The target is an archaeal ribosomal subunit interface protein.

Target sequence: MPEEPLNDTLELGGSIVLSGFRAIDGASMVILKKVIGNYVKKMSERAEKFEQLALTVKSVHENENSKKFELNAKLVDNGKVFNSEFVDKNIFVAVDSALKKLESERFK

Starting antibody Fv, numbered sequentially along each chain: VH: QVQLQESGPGLVKPSQTLSLTCSFSGFSLSAALTAVGWIRQPSGKGLEWLAHIWWNDNTRYNPSLKSRLTISKDTSKNQVSLKITSVTAADTAVYFCAHEKLGDGIIDYWGQGTLVTVSS VL: DIQMTQSTSSLSASVGDRVTITCRASQSIIGELNWYQQKPGKAVKLLIYYASKLQSGVPSRFSGSGSGTDYTLTISSLQQEDFATYFCQQSLRLPYTFGQGTKLEIK

This is the structural model for those sequences.
């Protein structure tokens, strides 16, 4: 059984978990946290029981001409799991789009 | 106008359970991203984070004390409680409750603190 | 856990002085650093968040700077009411951890 965190994850409280964001610079992280927080507020107002939001980013085709971010998002709402995925060269677009899709998947 | 006020027993005997209550006003613990936490300070020493509870009932505990801590909330009374089991003299400290608004670990409002002494 | 170190436990200065208090993290915290002021008998007060952002209602003589592992709090012109203990705190990951404090004594 694990007795401590096993990954390089960031926890923002309220079980909002970010994985793979260590390479993102601090200025970008401030902006990303605001974007994520706004989606959490919107989704929490409509959720049955907002339990978790998890975002995972990884780089795809890491070279000078094709570096992209694959963003996977997961929402747990009253035991129900919803997922989204988005790929973009711009981390802000990848996060915003993955969260927008996640919101649409849960609340449509 | 956020205000937090701690209340506690003042004196607790070793091996007993310490119970603390935080009463607050100026915010609702049902609002998204909102959290209340507990921090303590032994005399002449630094601050030690103990626990947080978030609007969505998520809880987190300092690993060094996790098996002894229980945090809970009563949203209708605007209260958060902390229990610490099996206390020793090392648990003698001033206990603060505090507010976090943005889910990012920034503790923007604190209570005045309440002293708890563990003594026979 | 991320350890926070304030190498100076006590510092004496006069009203009007420029005071700098330092804080070091055991690993990079990428600007996730907050500063607090503690006075006896009063609630702890947030001064600076995200290393350099001034909390509402805090006098502009307070400022913060730093990056990576090294951070500073500066009081540009020390006032009588600034007698207090100052703590840094990292908010990058749980458990949140604090420096041991720097007590500022005014001559």
């Amino acid at each position: 059984m694990p007795e401590e965190p096993l990954n390089d994850t960031l926890e923002l409280g309220g079980s909002i978990v970010l994985s793979g964001f260590r390479a993102i610079d601090g200025a970008s992280m401030v902006i990303l946290k605001k974007v994520i927080g706004n989606y959490v507020k919107k989704m929490s107002e409509r959720a049955e029981k907002f339990e978790q939001l998890a975002l995972t980013v990884k780089s795809v085709h890491e070279n000078e001409n094709s570096k992209k971010f694959e963003l996977n998002a997961k929402l747990v709402d009253n035991g129900k799991v919803f997922n989204s995925e988005f790929v973009d060269k711009n981390i802000f677009v990848a996060v915003d789009s993955a969260l927008k899709k996640l919101e649409s998947e849960r609340f449509k | 106008q956020v205000q937090l006020q701690e209340s506690g027993p003042g004196l607790v005997k070793p091996s007993q359970t310490l119970s603390l209550t935080c009463s607050f006003s100026g915010f609702s613990l049902s609002a998204a991203l909102t959290a209340v936490g507990w921090i303590r300070q032994p005399s002449g020493k630094g601050l030690e984070w103990l626990a947080h509870i978030w609007w969505n009932d998520n809880t987190r505990y300092n690993p060094s004390l996790k098996s002894r801590l229980t945090i809970s909330k009563d949203t209708s009374k605007n209260q958060v409680s902390l229990k610490i089991t099996s206390v020793t003299a090392a648990d003698t400290a001033v206990y603060f409750c505090a507010h976090e608004k943005l889910g990012d670990g920034i503790i923007d409002y604190w209570g005045q603190g309440t002293l708890v002494t563990v003594s026979s | 856990d991320i350890q926070m170190t304030q190498s100076t436990s006590s510092l004496s200065a006069s009203v009007g002085d420029r005071v700098t208090i330092t804080c070091r993290a055991s690993q990079s915290i990428i600007g996730e650093l907050n500063w607090y002021q503690q006075k006896p008998g009063k609630a702890v007060k947030l001064l600076i968040y995200y290393a350099s952002k001034l909390q509402s209602g805090v006098p502009s003589r307070f400022s913060g700077s730093g990056s990576g592992t090294d951070y500073t709090l500066t009081i540009s012109s020390l006032q009588q009411e600034d007698f207090a203990t100052y703590f840094c705190q990292q908010s990058l990951r749980l458990p949140y951890t604090f420096g041991q404090g720097t007590k500022l004594e005014i001559k």

Every structure and every effect on binding described here comes from computation, not experiment.

## Mutant 1: VH G103L

Binding with VH G103L is predicted to improve. In CDR-H3, the glycine only grazes target L12 and G13, while the leucine reaches lightly toward G37 in a target helix. An unfavorable approach between two positive residues, VL R93 and target R22, also disappears. Either the added nonpolar surface or the relieved repulsion could help. This mutant becomes the parent.

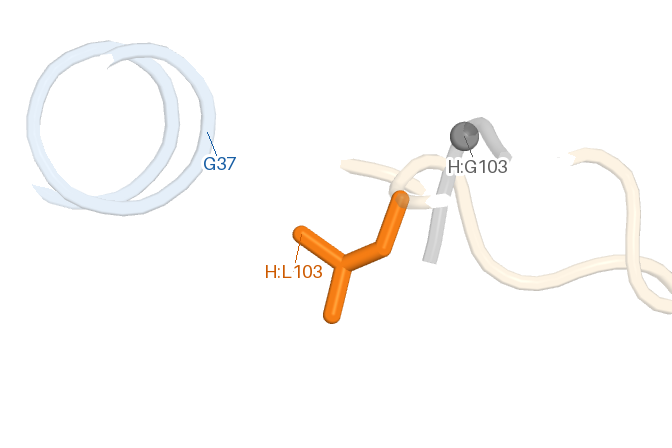
VH G103L near target G37, with the old side chain in gray, the new one in orange and the target in blue. Only one of the repeated predictions is pictured each time, with dashes for its possible hydrogen bonds; the text follows the consensus of the predictions, so the two can differ.

## Mutant 2: VH A32E

The computed interface for VH A32E is likely worse than the parent's. The CDR-H1 alanine rests against target K41. Glutamate could in principle pair with that lysine, but it finds no stable contact. The binder shifts, gaining contacts elsewhere but losing the hydrogen bonds from VH N56 to the target F50 backbone and from VH N58 to target S15.

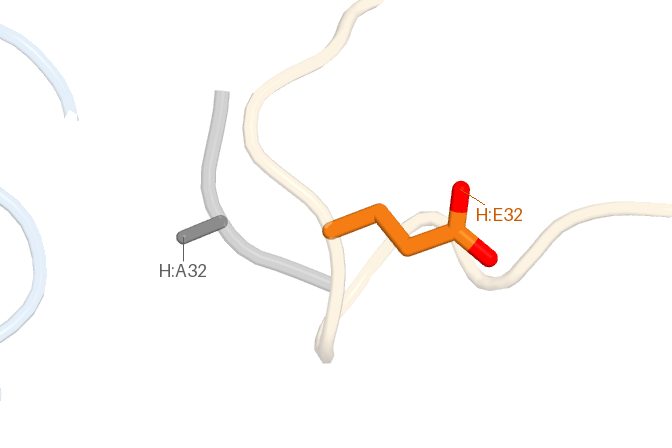
VH A32E, with the parent laid onto the new pose and no target residue near enough to draw.

## Mutant 3: VH L33W

From what the model says, VH L33W likely diminishes binding sharply. The CDR-H1 leucine lies against target V40 and K41, and with tryptophan the binder cannot be placed reliably. The double ring is probably too bulky for this helix surface.

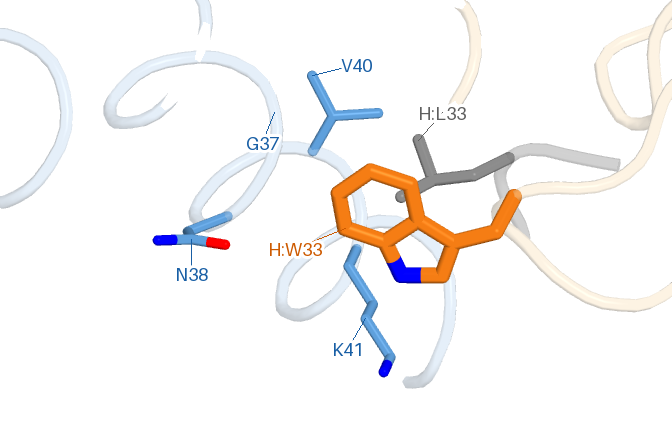
VH L33W laid onto the parent's pose, beside target G37, N38, V40 and K41.

## Mutant 4: VH N56M

With VH N56M applied, binding is expected to be greatly reduced. In CDR-H2, the asparagine hydrogen-bonds to the backbone of target G14 and F50. Methionine has no amide to offer those polar groups, which may be why no convincing complex emerges.

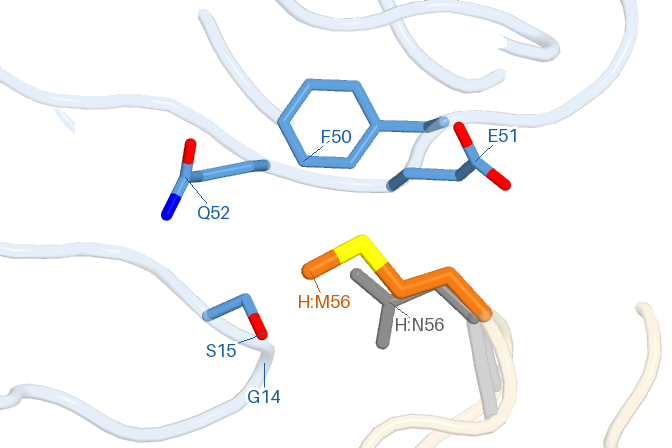
VH N56M laid onto the parent's pose, among target G14, S15, F50, E51 and Q52.

## Mutant 5: VH L33Q

With VH L33Q, predicted affinity falls steeply, and the binder's position becomes uncertain. Glutamine is near leucine in size, so polarity is the likelier problem: an amide is a poor partner for target V40 and the hydrocarbon stem of K41.

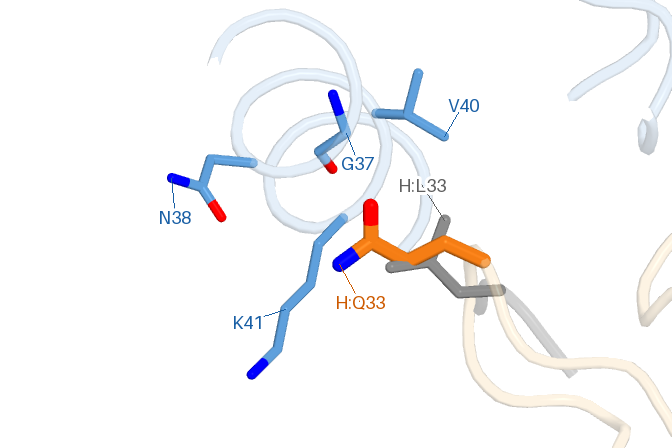
VH L33Q beside target G37, N38, V40 and K41.

## Mutant 6: VH A32Q

With VH A32Q in place, the modelled binder engages the target less well than the parent does. Like glutamate, glutamine gives up alanine's contact with target K41. Some contacts appear elsewhere, but VH L33 leaves target V40, and VH W55 and N56 lose their hold on target F50. Since a neutral replacement also does worse, side-chain length may matter more here than charge.

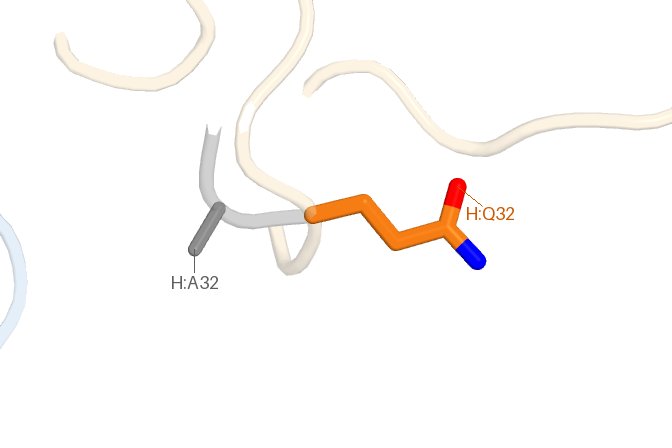
VH A32Q, with the parent laid onto the new pose and no target residue within drawing range.

## Mutant 7: VH L33Y

Predicted binding with VH L33Y worsens markedly. Tyrosine touches target G37 and K41 but gives up leucine's contact with V40, and VL R93 again approaches the like charge of target R22. A flat ring seems to fit the helix less well than a branched aliphatic chain.

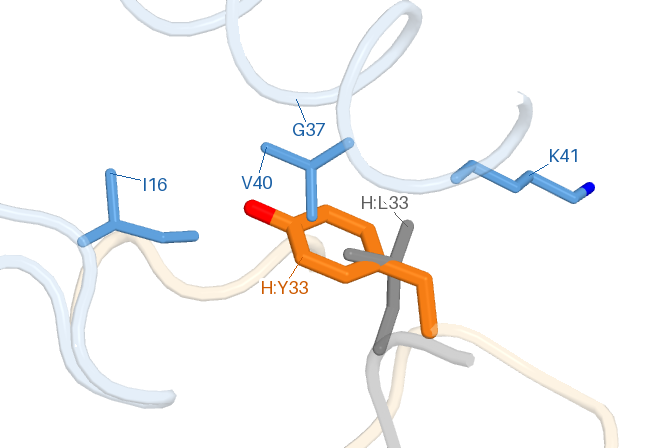
VH L33Y with target I16, G37, V40 and K41.

## Mutant 8: VH W55T

The computed interface for VH W55T is likely far worse than the parent's. This CDR-H2 tryptophan covers target V40, S44 and F50 and hydrogen-bonds to S44. Threonine is presumably too short to span that patch, and the mutant has no dependable bound arrangement.

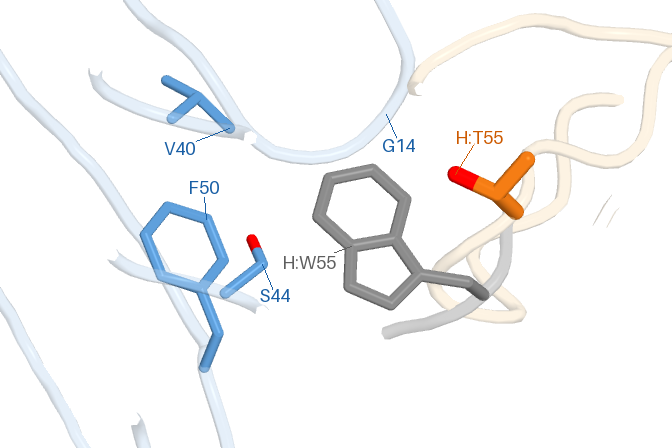
VH W55T with target G14, V40, S44 and F50.

## Mutant 9: VH N56L

According to the model, VH N56L likely weakens binding severely, and how the binder sits is left unresolved. Leucine resembles asparagine in size and branching, but its side chain cannot hydrogen-bond to the backbone of target G14 or F50. Together with the methionine result, this suggests that the site needs polarity.

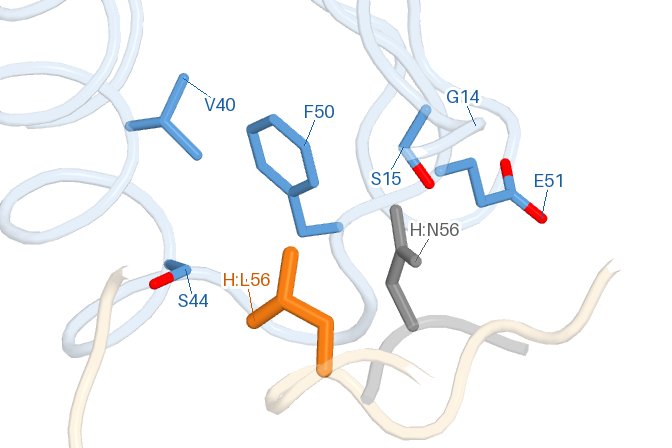
VH N56L with target G14, S15, F50 and E51 among its neighbors.

## Mutant 10: VH N58E

With VH N58E applied, modelled binding is reduced. The CDR-H2 asparagine nestles against target G14 and S15, hydrogen-bonding to both backbones and to the serine side chain. Glutamate keeps only the bond to the serine. Its carboxylate accepts hydrogen bonds but cannot donate them, which, along with its extra length, may suit this loop poorly.

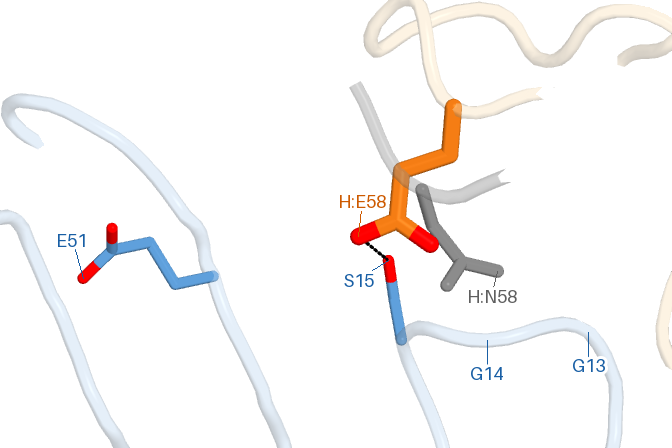
VH N58E with target G13, G14, S15 and E51.

## Mutant 11: VH W54L

With VH W54L, predicted affinity rises substantially. The CDR-H2 tryptophan presses on target G13 and G14, whereas leucine merely brushes G13 and S15. The new contacts come from its neighbors: VH H52 settles against target G13 and hydrogen-bonds to its backbone, and VH N58 bonds to the backbone of target E51.

Glycines leave a loop's backbone accessible, and the large ring may have been keeping polar partners away from it. A residue can thus touch the target and still be in the way. This mutant, carrying VH G103L and W54L, becomes the parent.

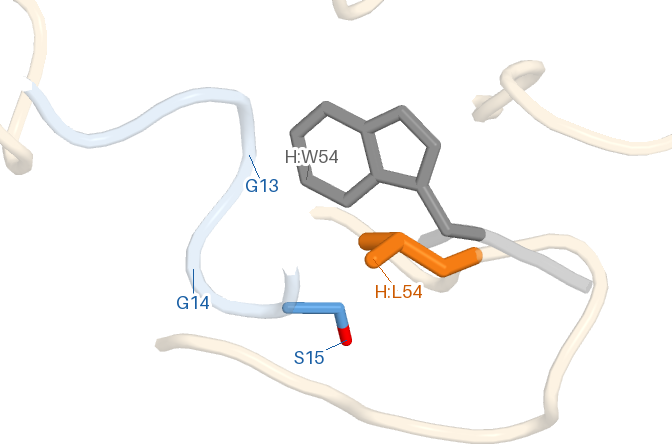
VH W54L beside target G13, G14 and S15.

## Mutant 12: VL L92V

With VL L92V in place, the binder is predicted to engage the target about as well as the parent does. In CDR-L3, valine loses leucine's contact with target L10 but preserves the main-chain hydrogen bond with target E11, which involves neither side chain. The lost packing appears dispensable, but with no clear gain the parent stays.

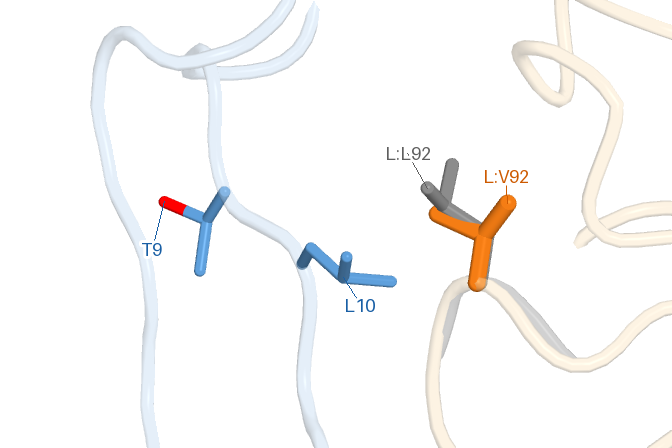
VL L92V beside target T9 and L10.

## Mutant 13: VH L33Q

Computed binding with VH L33Q, now made in the new parent, worsens greatly. Leucine here contacts target G37, V40 and K41. Glutamine keeps V40 and hydrogen-bonds to the G37 backbone, but lets go of K41. VH L102 gains contact with target G13, while VH W55 loses its bond to target S44. The new contacts apparently do not repay those losses and the cost of shielding an amide from water.

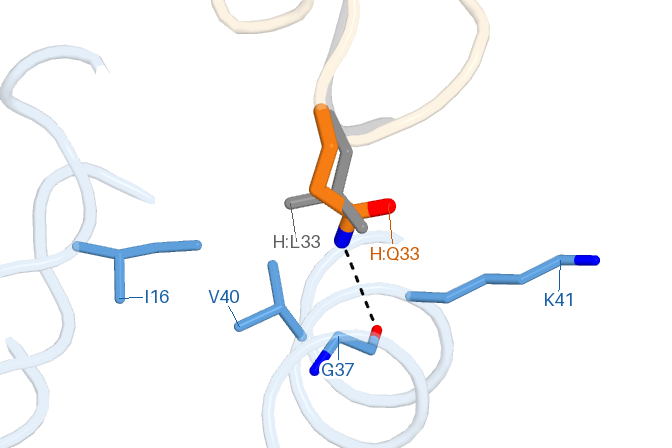
VH L33Q with target I16, G37, V40 and K41.

## Mutant 14: VH L103G

The modelled interface for VH L103G is likely much worse than the parent's. The leucine now sits against target G37, and restoring glycine leaves no trustworthy placement. Leucine probably fills the space over the target's glycine and may also restrain CDR-H3. The reversion indicates that it still matters alongside VH L54.

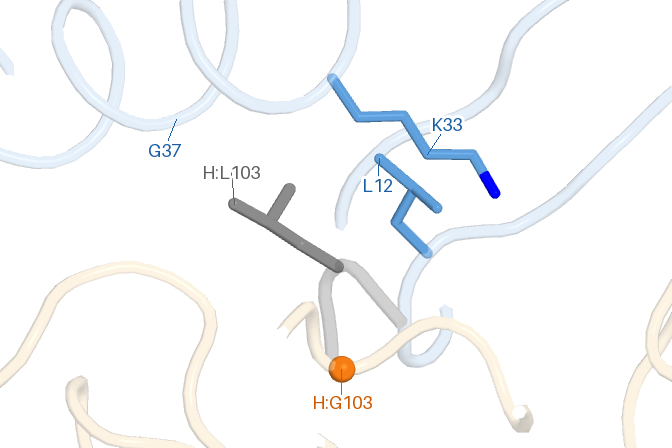
VH L103G with target L12, K33 and G37.

## Mutant 15: VH N56S

From what the model says, VH N56S likely has little effect on binding. In this parent, asparagine hydrogen-bonds to target S15 and the F50 backbone. Serine simply rests against F50, while VH N58 takes over the bond to that backbone. A small polar residue may permit a compensation that methionine and leucine, tried in the earlier parent, do not. The parent is retained.

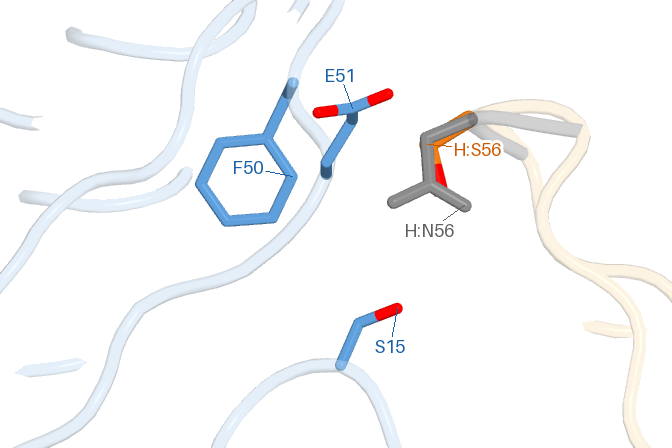
VH N56S with target S15, F50 and E51.

## Mutant 16: VH L33F

With VH L33F applied, binding is expected to be strongly reduced. Phenylalanine meets the same target residues as leucine: G37, V40 and K41. However, VH W55 loses its bond to target S44 and its contact with F50, and VH N56 loses its bond to target S15. The ring seems to fit only by disturbing CDR-H2.

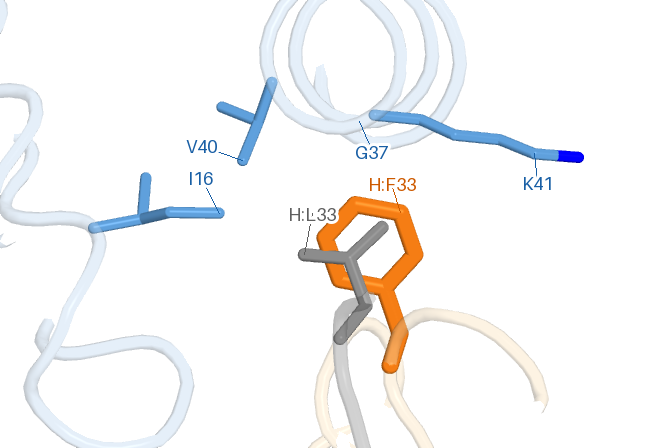
VH L33F with target I16, G37, V40 and K41.

## The best design and what the target favors

Mutant 11, which combines VH G103L and W54L, is the best design. It is predicted to bind far better than the starting antibody, and its interface is modelled with confidence.

Final sequence: VH: QVQLQESGPGLVKPSQTLSLTCSFSGFSLSAALTAVGWIRQPSGKGLEWLAHILWNDNTRYNPSLKSRLTISKDTSKNQVSLKITSVTAADTAVYFCAHEKLLDGIIDYWGQGTLVTVSS VL: DIQMTQSTSSLSASVGDRVTITCRASQSIIGELNWYQQKPGKAVKLLIYYASKLQSGVPSRFSGSGSGTDYTLTISSLQQEDFATYFCQQSLRLPYTFGQGTKLEIK

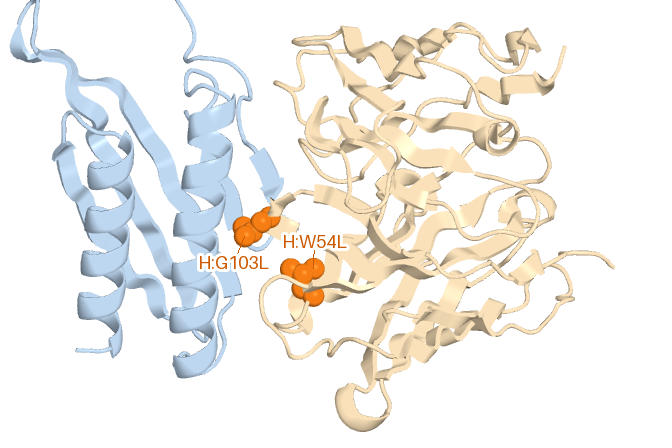
The final complex, with the target in pale blue, the binder in pale orange and the side chains from VH W54L and G103L as orange spheres.

Along the target helix from G37 to S44, the predictions favor nonpolar side chains of closely matched size: alanine at VH 32, leucine at VH 33 and 103, and tryptophan at VH 55. They disfavor long polar residues at VH 32, aromatic rings or glutamine at VH 33, and much smaller residues at VH 55 or 103.

Around target G13 to S15, F50 and E51, they favor room for hydrogen bonds. That means leucine instead of tryptophan at VH 54, which appears to let VH H52 reach the backbone, asparagine or serine instead of a hydrophobic residue at VH 56, and asparagine instead of glutamate at VH 58.

VL 92 accepts leucine or valine. Salt bridges from VH R60 to target E11 and from VL E32 to target K33 appear in both the starting and final models, although no mutant tests them. Overall, the predictions favor snug nonpolar packing on the helix and compact polar groups at the loops, without bulk that displaces a neighbor.